The binder covered a surface of autophagy-related protein 101 (Atg101) from Dacrymycetaceae made up of an exposed strand edge, neighbouring helices and loops bearing hydrophobic side chains. All structures and binding outcomes described here were computed, not measured.

Target sequence: MEPNSPITVNLDLVVERPAGKDALRALLHLILFHRLFGCIKPRTTEIFDLTLPAVDEPEIDNLVNIKIDSFWRTLESSANSRAEMVIIFSEKRTKKSWFSSNEEEIPWEKWVIDAQLATRTEPSQRNSPSNSTTRLYLQRCMQRVLEHVDEKRDAVPPIQTQTLSPFPMSITVNRVPSADPRSQPAGVRGYGR

Starting minibinder, 86 residues: MKLLKAKFIKIKITDEEKEELLELRKKGKDPSEEFLKILKKYQPEIYEKLKNYKKYISNSNPYFDEDGNLKILYTVPKEDLKKIEE

Co-folded model of the target and the binder:
Amino acid sequence: MEPNSPITVNLDLVVERPAGKDALRALLHLILFHRLFGCIKPRTTEIFDLTLPAVDEPEIDNLVNIKIDSFWRTLESSANSRAEMVIIFSEKRTKKSWFSSNEEEIPWEKWVIDAQLATRTEPSQRNSPSNSTTRLYLQRCMQRVLEHVDEKRDAVPPIQTQTLSPFPMSITVNRVPSADPRSQPAGVRGYGR
Amino acid sequence: MKLLKAKFIKIKITDEEKEELLELRKKGKDPSEEFLKILKKYQPEIYEKLKNYKKYISNSNPYFDEDGNLKILYTVPKEDLKKIEE
């Protein structure tokens, strides 16, 4: 029996102050809105000129705020101004043996948010000084989310509980190694010469 | 078609319709088709605007507010929102 790798969705964005943290929060809320599947209270959230679905549950708001705070701090403190957030949804699967049953958690979908904090090297203050790049990337990511959840409706496992999050979920924030190919660990180079 | 807007529609439905939506939830089925049926019955003008945009009707579980109204959340390009509202 071969295990299947979970479907992976990669979201790349460049964010700016002051709204970059709020943009990441909105993106995480959008993902959770489409993947929690419990009896969640919906709401809208506004950022820039976008209005998007979000989750109106105190427990979820607290989780999002904690993870986004961690994501933002990691992004700000990293030498390369990059960080990633990994969200994994799993299903519980029961394996019966002839005298017992076991539960496993099998990942079925993985989201990777790879964020970079823009430097203030822009040549002009006449650009809207905050957020035109952030808005562009956020809109692209949100379109990617919506396209994915629509295309993969059949990949969602059966819902077996009525909790807010019927699929076990993990959210992890990681540092990202340097992008310089010559300074990266050997396993990051894509081709040998 | 890159600017996205989400908007609520509130609909008072019968207890029987509510039970049907909750049963879909127990079976883990996507409620989008049932949301479209409810729109067709109660808000036919909005239904005509949305029937070809099924993927923009959010696949959230049915939610009922304090007054018992079903709330449907849809996300569409801003350009299409004007057509839906007018």

Each step made several replacements in the incumbent, the best design so far, so no outcome could be pinned on a single residue.

## Step 1: positions 6, 54 and 73

Following the replacements alanine 6 to glycine, lysine 54 to glutamine and leucine 73 to methionine, the complex showed impaired predicted binding. The binder's Ala6 had paired its backbone with target Thr51, Leu73 had rested against target Phe33 and Pro53, and Lys54 had been peripheral. The variant could not be placed reliably, though a flexible glycine may have loosened the first strand. The starting design stayed.

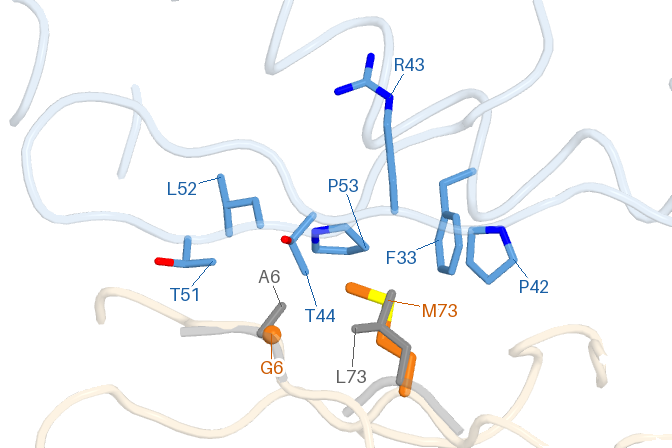
Leucine 73 to methionine and alanine 6 to glycine, overlaid on the earlier pose near target Phe33, Thr51 and Pro53, with old side chains gray, new ones orange and target residues blue. The close-ups each come from a single predicted structure, whose polar contacts are dashed; only those that persist from model to model count as bonds in the text.

## Step 2: positions 32, 59 and 60

The variant with serine 32 to leucine, asparagine 59 to glycine and serine 60 to proline showed better predicted binding and became the incumbent. In the binder's second helix, Leu32 lay against target Arg153, which serine had only grazed. Gly59 and Pro60 merely brushed target His34, and Ser60's contact with target Phe33 was gone, so any benefit there may have come from loop shape.

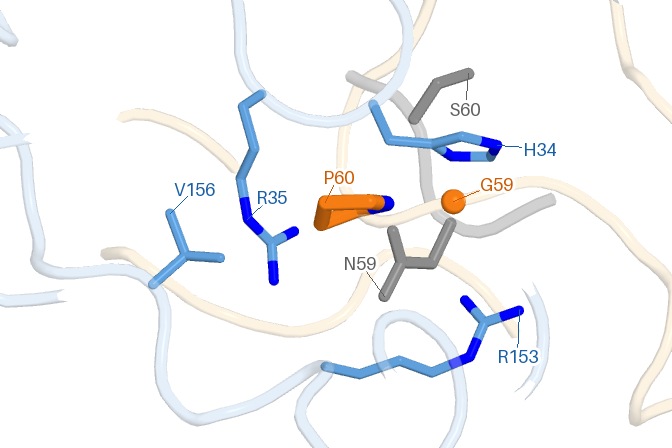
Serine 60 to proline and asparagine 59 to glycine near target His34 and Arg153, with the old binder overlaid on the new pose.

## Step 3: positions 3 and 28

The takeaway for leucine 3 to asparagine and glycine 28 to leucine was that modelled binding deteriorated, and neither was kept. Both sat in binder loops, Leu3 against target Asp49 and Leu50, and Gly28 skimming target Val156 to Pro158. No dependable binding geometry emerged, leaving lost packing or crowding as conjectures.

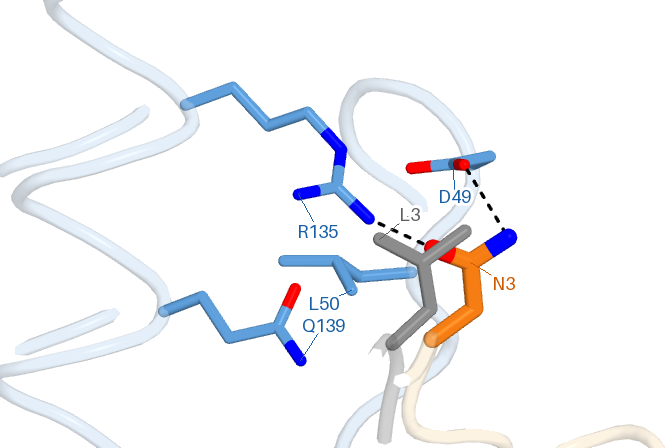
Leucine 3 to asparagine beside target Asp49 and Leu50.

## Step 4: positions 3 and 59

For leucine 3 to arginine and glycine 59 to glutamine, the computed call was improved binding, and both were carried forward. Arg3 gave up target Leu50 but stayed against Asp49, whose negative charge plausibly suited it. Gln59 only grazed target Phe33, while the binder's adjacent Ser58 gained a hydrogen bond to target His34.

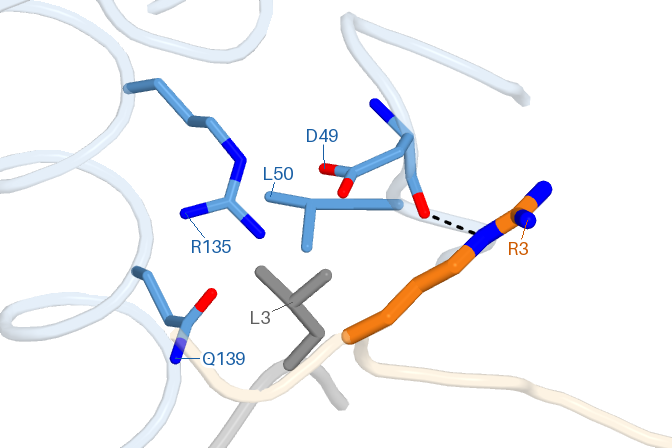
Leucine 3 to arginine beside target Asp49 and Leu50.

## Step 5: positions 2 and 6

Lysine 2 to glutamate and alanine 6 to isoleucine gave a binder predicted to be far poorer than the incumbent, which stood. Position 2 lost its backbone hydrogen bond to target Gln139. Ile6 touched more of the target strand, but both it and the binder's Leu4 lost backbone pairing with target Thr51, suggesting that the branched side chain pried the strands apart.

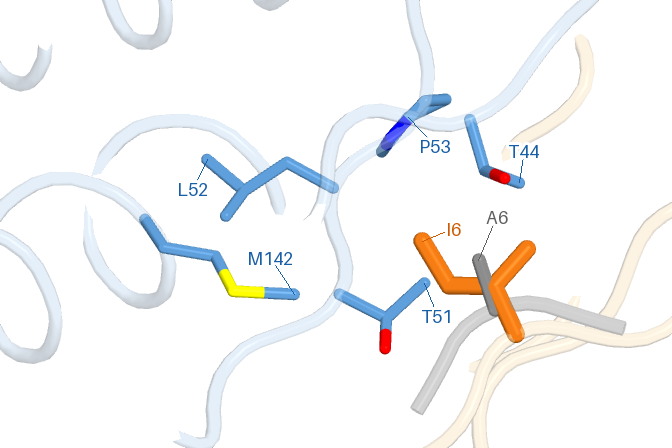
Alanine 6 to isoleucine near target Thr51, Leu52 and Pro53.

## Step 6: positions 8, 57 and 63

After phenylalanine 8 to isoleucine, isoleucine 57 to lysine and tyrosine 63 to isoleucine, the interface was expected to be much less stable, and the variant was dropped. The binder's Phe8 and Tyr63 had together covered target Ile40 to Thr44, while Ile57's backbone had bonded to target Arg153. Losing aromatic cover may have hurt, but the new arrangement was too uncertain to tell.

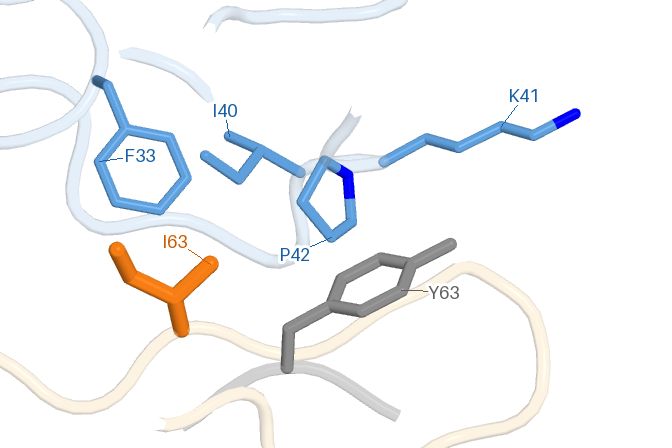
Tyrosine 63 to isoleucine near target Ile40, Lys41 and Pro42.

## Step 7: positions 1, 4 and 58

Following methionine 1 to isoleucine, leucine 4 to glycine and serine 58 to tyrosine, predicted binding was severely impaired, so the incumbent remained. Gly4 lost the pairing with target Thr51 and scarcely reached Met142, and the binder's Lys2 and Arg3 lost contacts too, as though the strand had frayed. Ile1 gained a backbone bond to target Arg135, while Tyr58 traded its hydrogen bond for packing against target His34 and Val149.

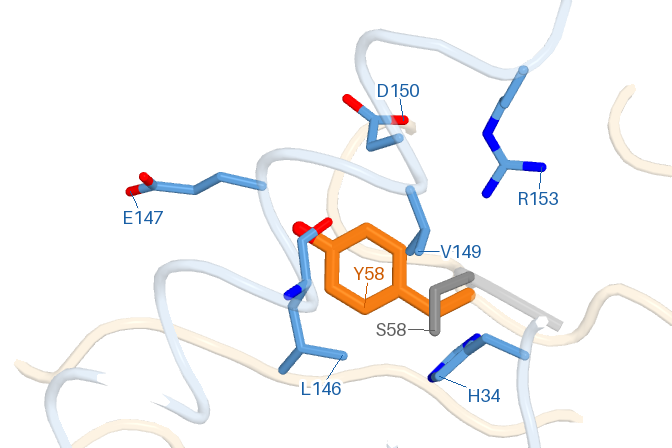
Serine 58 to tyrosine near target His34 and Val149.

## Step 8: positions 4 and 25

The variant with leucine 4 to threonine and arginine 25 to tryptophan showed far poorer modelled binding and was set aside. Thr4 still met target Thr51 and Met142, though threonine offers less hydrophobic surface. In the binder's first helix, Trp25 leaned on target Phe37 and Ile159 but lost the backbone bond to Ile159. Binder contacts with target His34 and Arg153 also lapsed, perhaps displaced by the bulky ring.

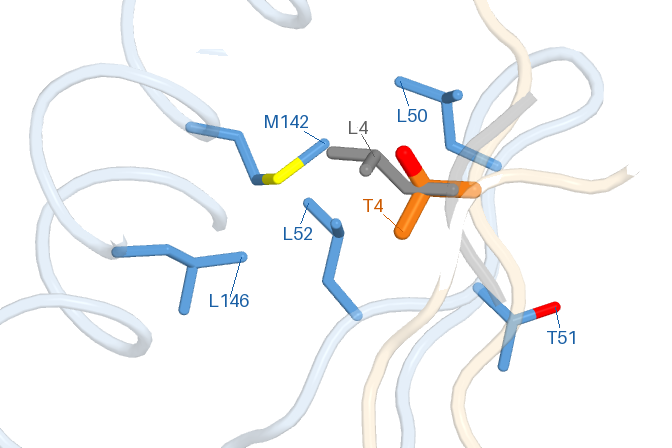
Leucine 4 to threonine near target Thr51 and Met142.

## Step 9: positions 46, 63 and 80

The takeaway for isoleucine 46 to methionine, tyrosine 63 to asparagine and aspartate 80 to glutamate was that predicted binding improved greatly, and all were kept. Positions 46 and 80 made no lasting target contact, so position 63, in the second strand, was the likeliest contributor. Where tyrosine had simply lain across target Ile40 to Pro42, the smaller amide hydrogen-bonded to Ile40's backbone and touched Phe33 and Pro42. The binder's Phe8 and Gln59 also settled against target Phe33.

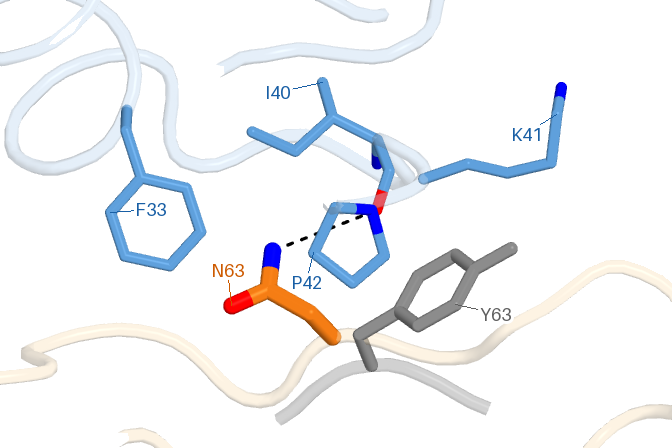
Tyrosine 63 to asparagine near target Phe33, Ile40 and Pro42.

## Step 10: positions 55 and 64

For lysine 55 to leucine and phenylalanine 64 to isoleucine, the computed call was greatly weakened binding, and neither was retained. Both original residues had touched the target only lightly. Leu55 put a nonpolar group against target Asp150, possibly sacrificing a charge attraction, and Ile64 just grazed target Cys39. The binder's Asn61, Asn63 and Glu66 lost contacts, suggesting a shift around the second strand.

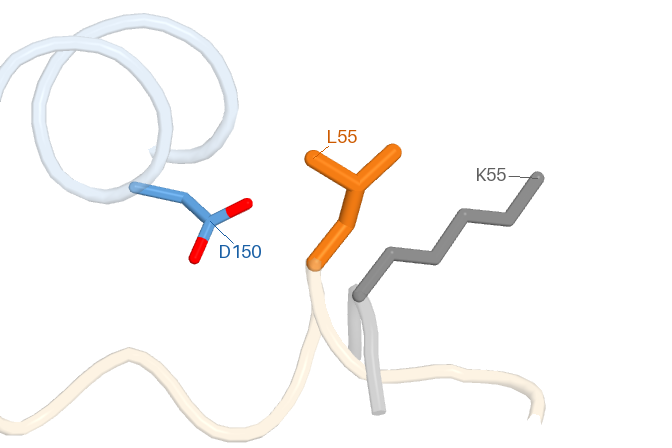
Lysine 55 to leucine beside target Asp150.

## Step 11: positions 3, 50 and 52

Arginine 3 to isoleucine, leucine 50 to isoleucine and asparagine 52 to aspartate gave a binder predicted to be much poorer, and the incumbent held. Ile3 still lay against target Asp49, and the other two had no persistent target contact. The contacts did not explain the drop, although losing positive charge beside Asp49 may have mattered.

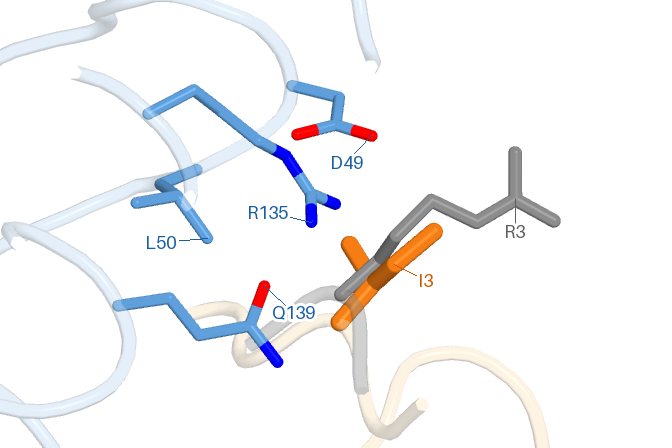
Arginine 3 to isoleucine beside target Asp49 and Leu50.

## Step 12: positions 2 and 61

After lysine 2 to threonine and asparagine 61 to alanine, the interface was expected to be less stable, and both were discarded. Thr2 lacked the backbone hydrogen bond to target Gln139. Ala61 still touched target Phe37 but no longer bonded to Gly38's backbone, consistent with removal of the amide.

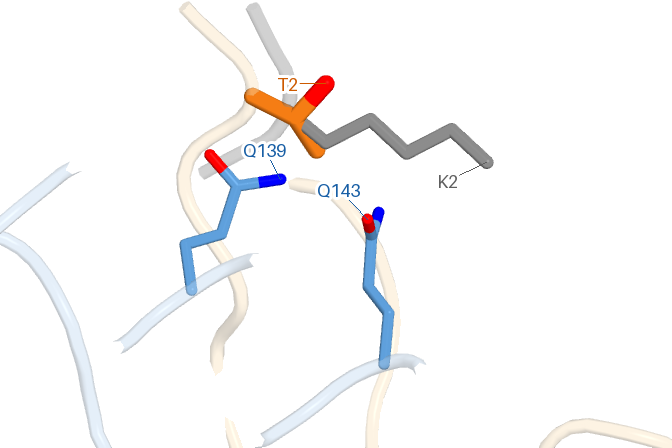
Lysine 2 to threonine near target Gln139 and Gln143.

## Step 13: positions 5 and 63

Following lysine 5 to threonine and asparagine 63 to tryptophan, modelled binding was sharply impaired, leaving the incumbent in place. Position 5 switched its hydrogen bond from target Asp49's backbone to Thr51. Trp63 spread over target Cys39 to Pro42 without asparagine's hydrogen bond, and binder positions 8, 59 and 63 came off target Phe33. The large ring may have propped this region open, although the binder's Pro60 did reach that phenylalanine.

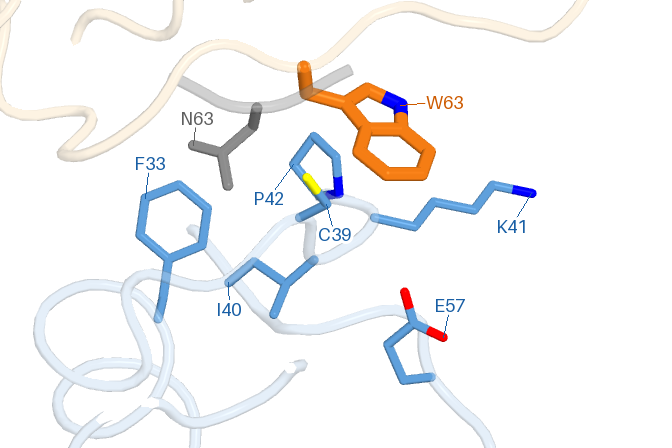
Asparagine 63 to tryptophan near target Phe33 and Cys39 to Pro42.

## Step 14: positions 4, 25 and 61

The variant with leucine 4 to methionine, arginine 25 to leucine and asparagine 61 to tryptophan showed far poorer predicted binding and was not adopted. Leu4 had rested on target Met142, while Arg25 and Asn61 had hydrogen-bonded to the backbone of the target's Phe37–Gly38 loop. Removing those polar groups may have been costly, but there was no trustworthy complex to inspect.

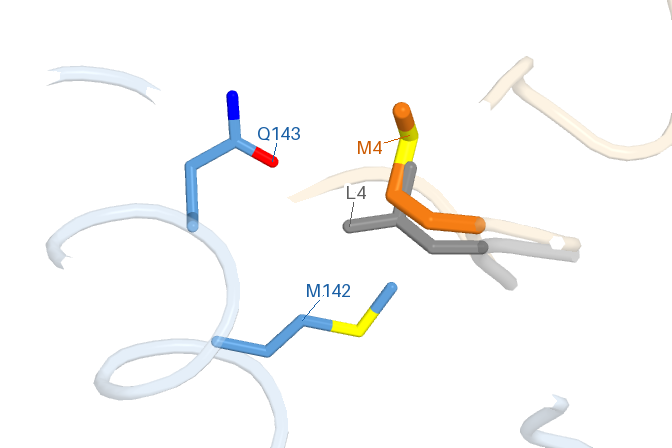
Leucine 4 to methionine near target Met142 and Gln143.

## Step 15: positions 11 and 71

The takeaway for isoleucine 11 to valine and lysine 71 to leucine was that computed binding improved, and both were kept. Position 11 stayed out of steady contact. In the binder's third strand, Leu71 covered target Ile40 as well as the Pro42 that lysine had reached, plausibly a better hydrophobic match. The binder's Ala6, Leu22 and Arg25 also gained packing, while some contacts elsewhere lapsed.

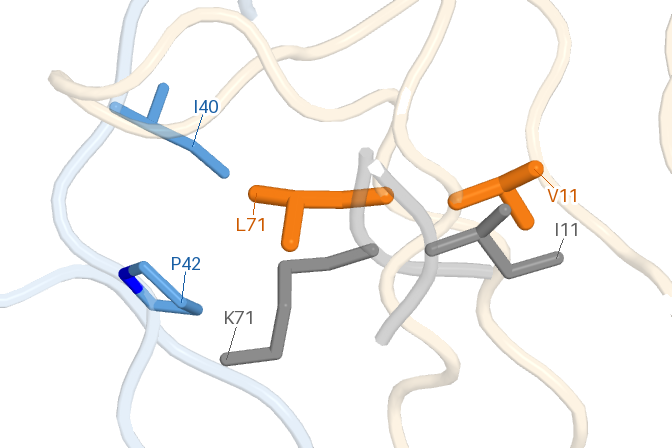
Lysine 71 to leucine and isoleucine 11 to valine, with target Ile40 and Pro42.

## What the predictions favored

The best design overall came from step 15 and also carried the changes accumulated through steps 2, 4 and 9.

Final sequence: MKRLKAKFIKVKITDEEKEELLELRKKGKDPLEEFLKILKKYQPEMYEKLKNYKKYISQPNPNFDEDGNLLILYTVPKEELKKIEE

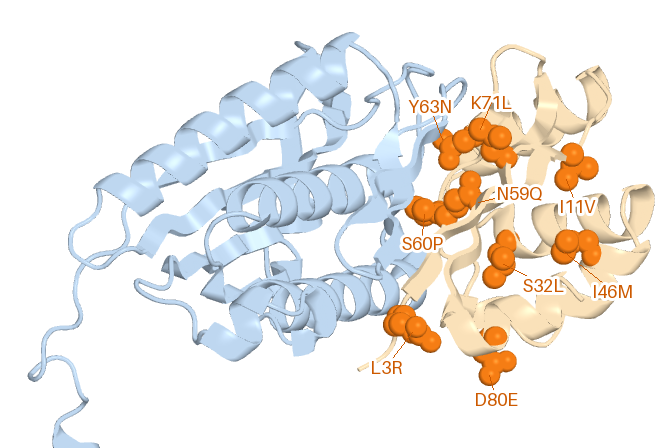
The final complex, with the target pale blue, the binder pale orange and side chains differing from the start as orange spheres.

The predictions favored a binder strand paired with target Thr51, with leucine at position 4 against target Met142, a small alanine at 6, and positively charged arginine at 3 beside target Asp49. The target's Phe33, Ile40, Pro42 and Pro53 appeared to suit hydrophobic cover from the binder's Phe8, Leu71 and Leu73. Target Arg153 was held by a salt bridge from binder Asp30 and packing from Leu32.

Exposed backbone in the target's loops seemed to call for polar partners: arginine at binder position 25 and asparagine at 61 and 63, though their exact hydrogen bonds shifted between designs. Within the limits of grouped replacements, the predictions argued against glycine at 4 or 6, a branched side chain at 6, tryptophan at 25, 61 or 63, and removing positive charge near target Asp49 or Asp150.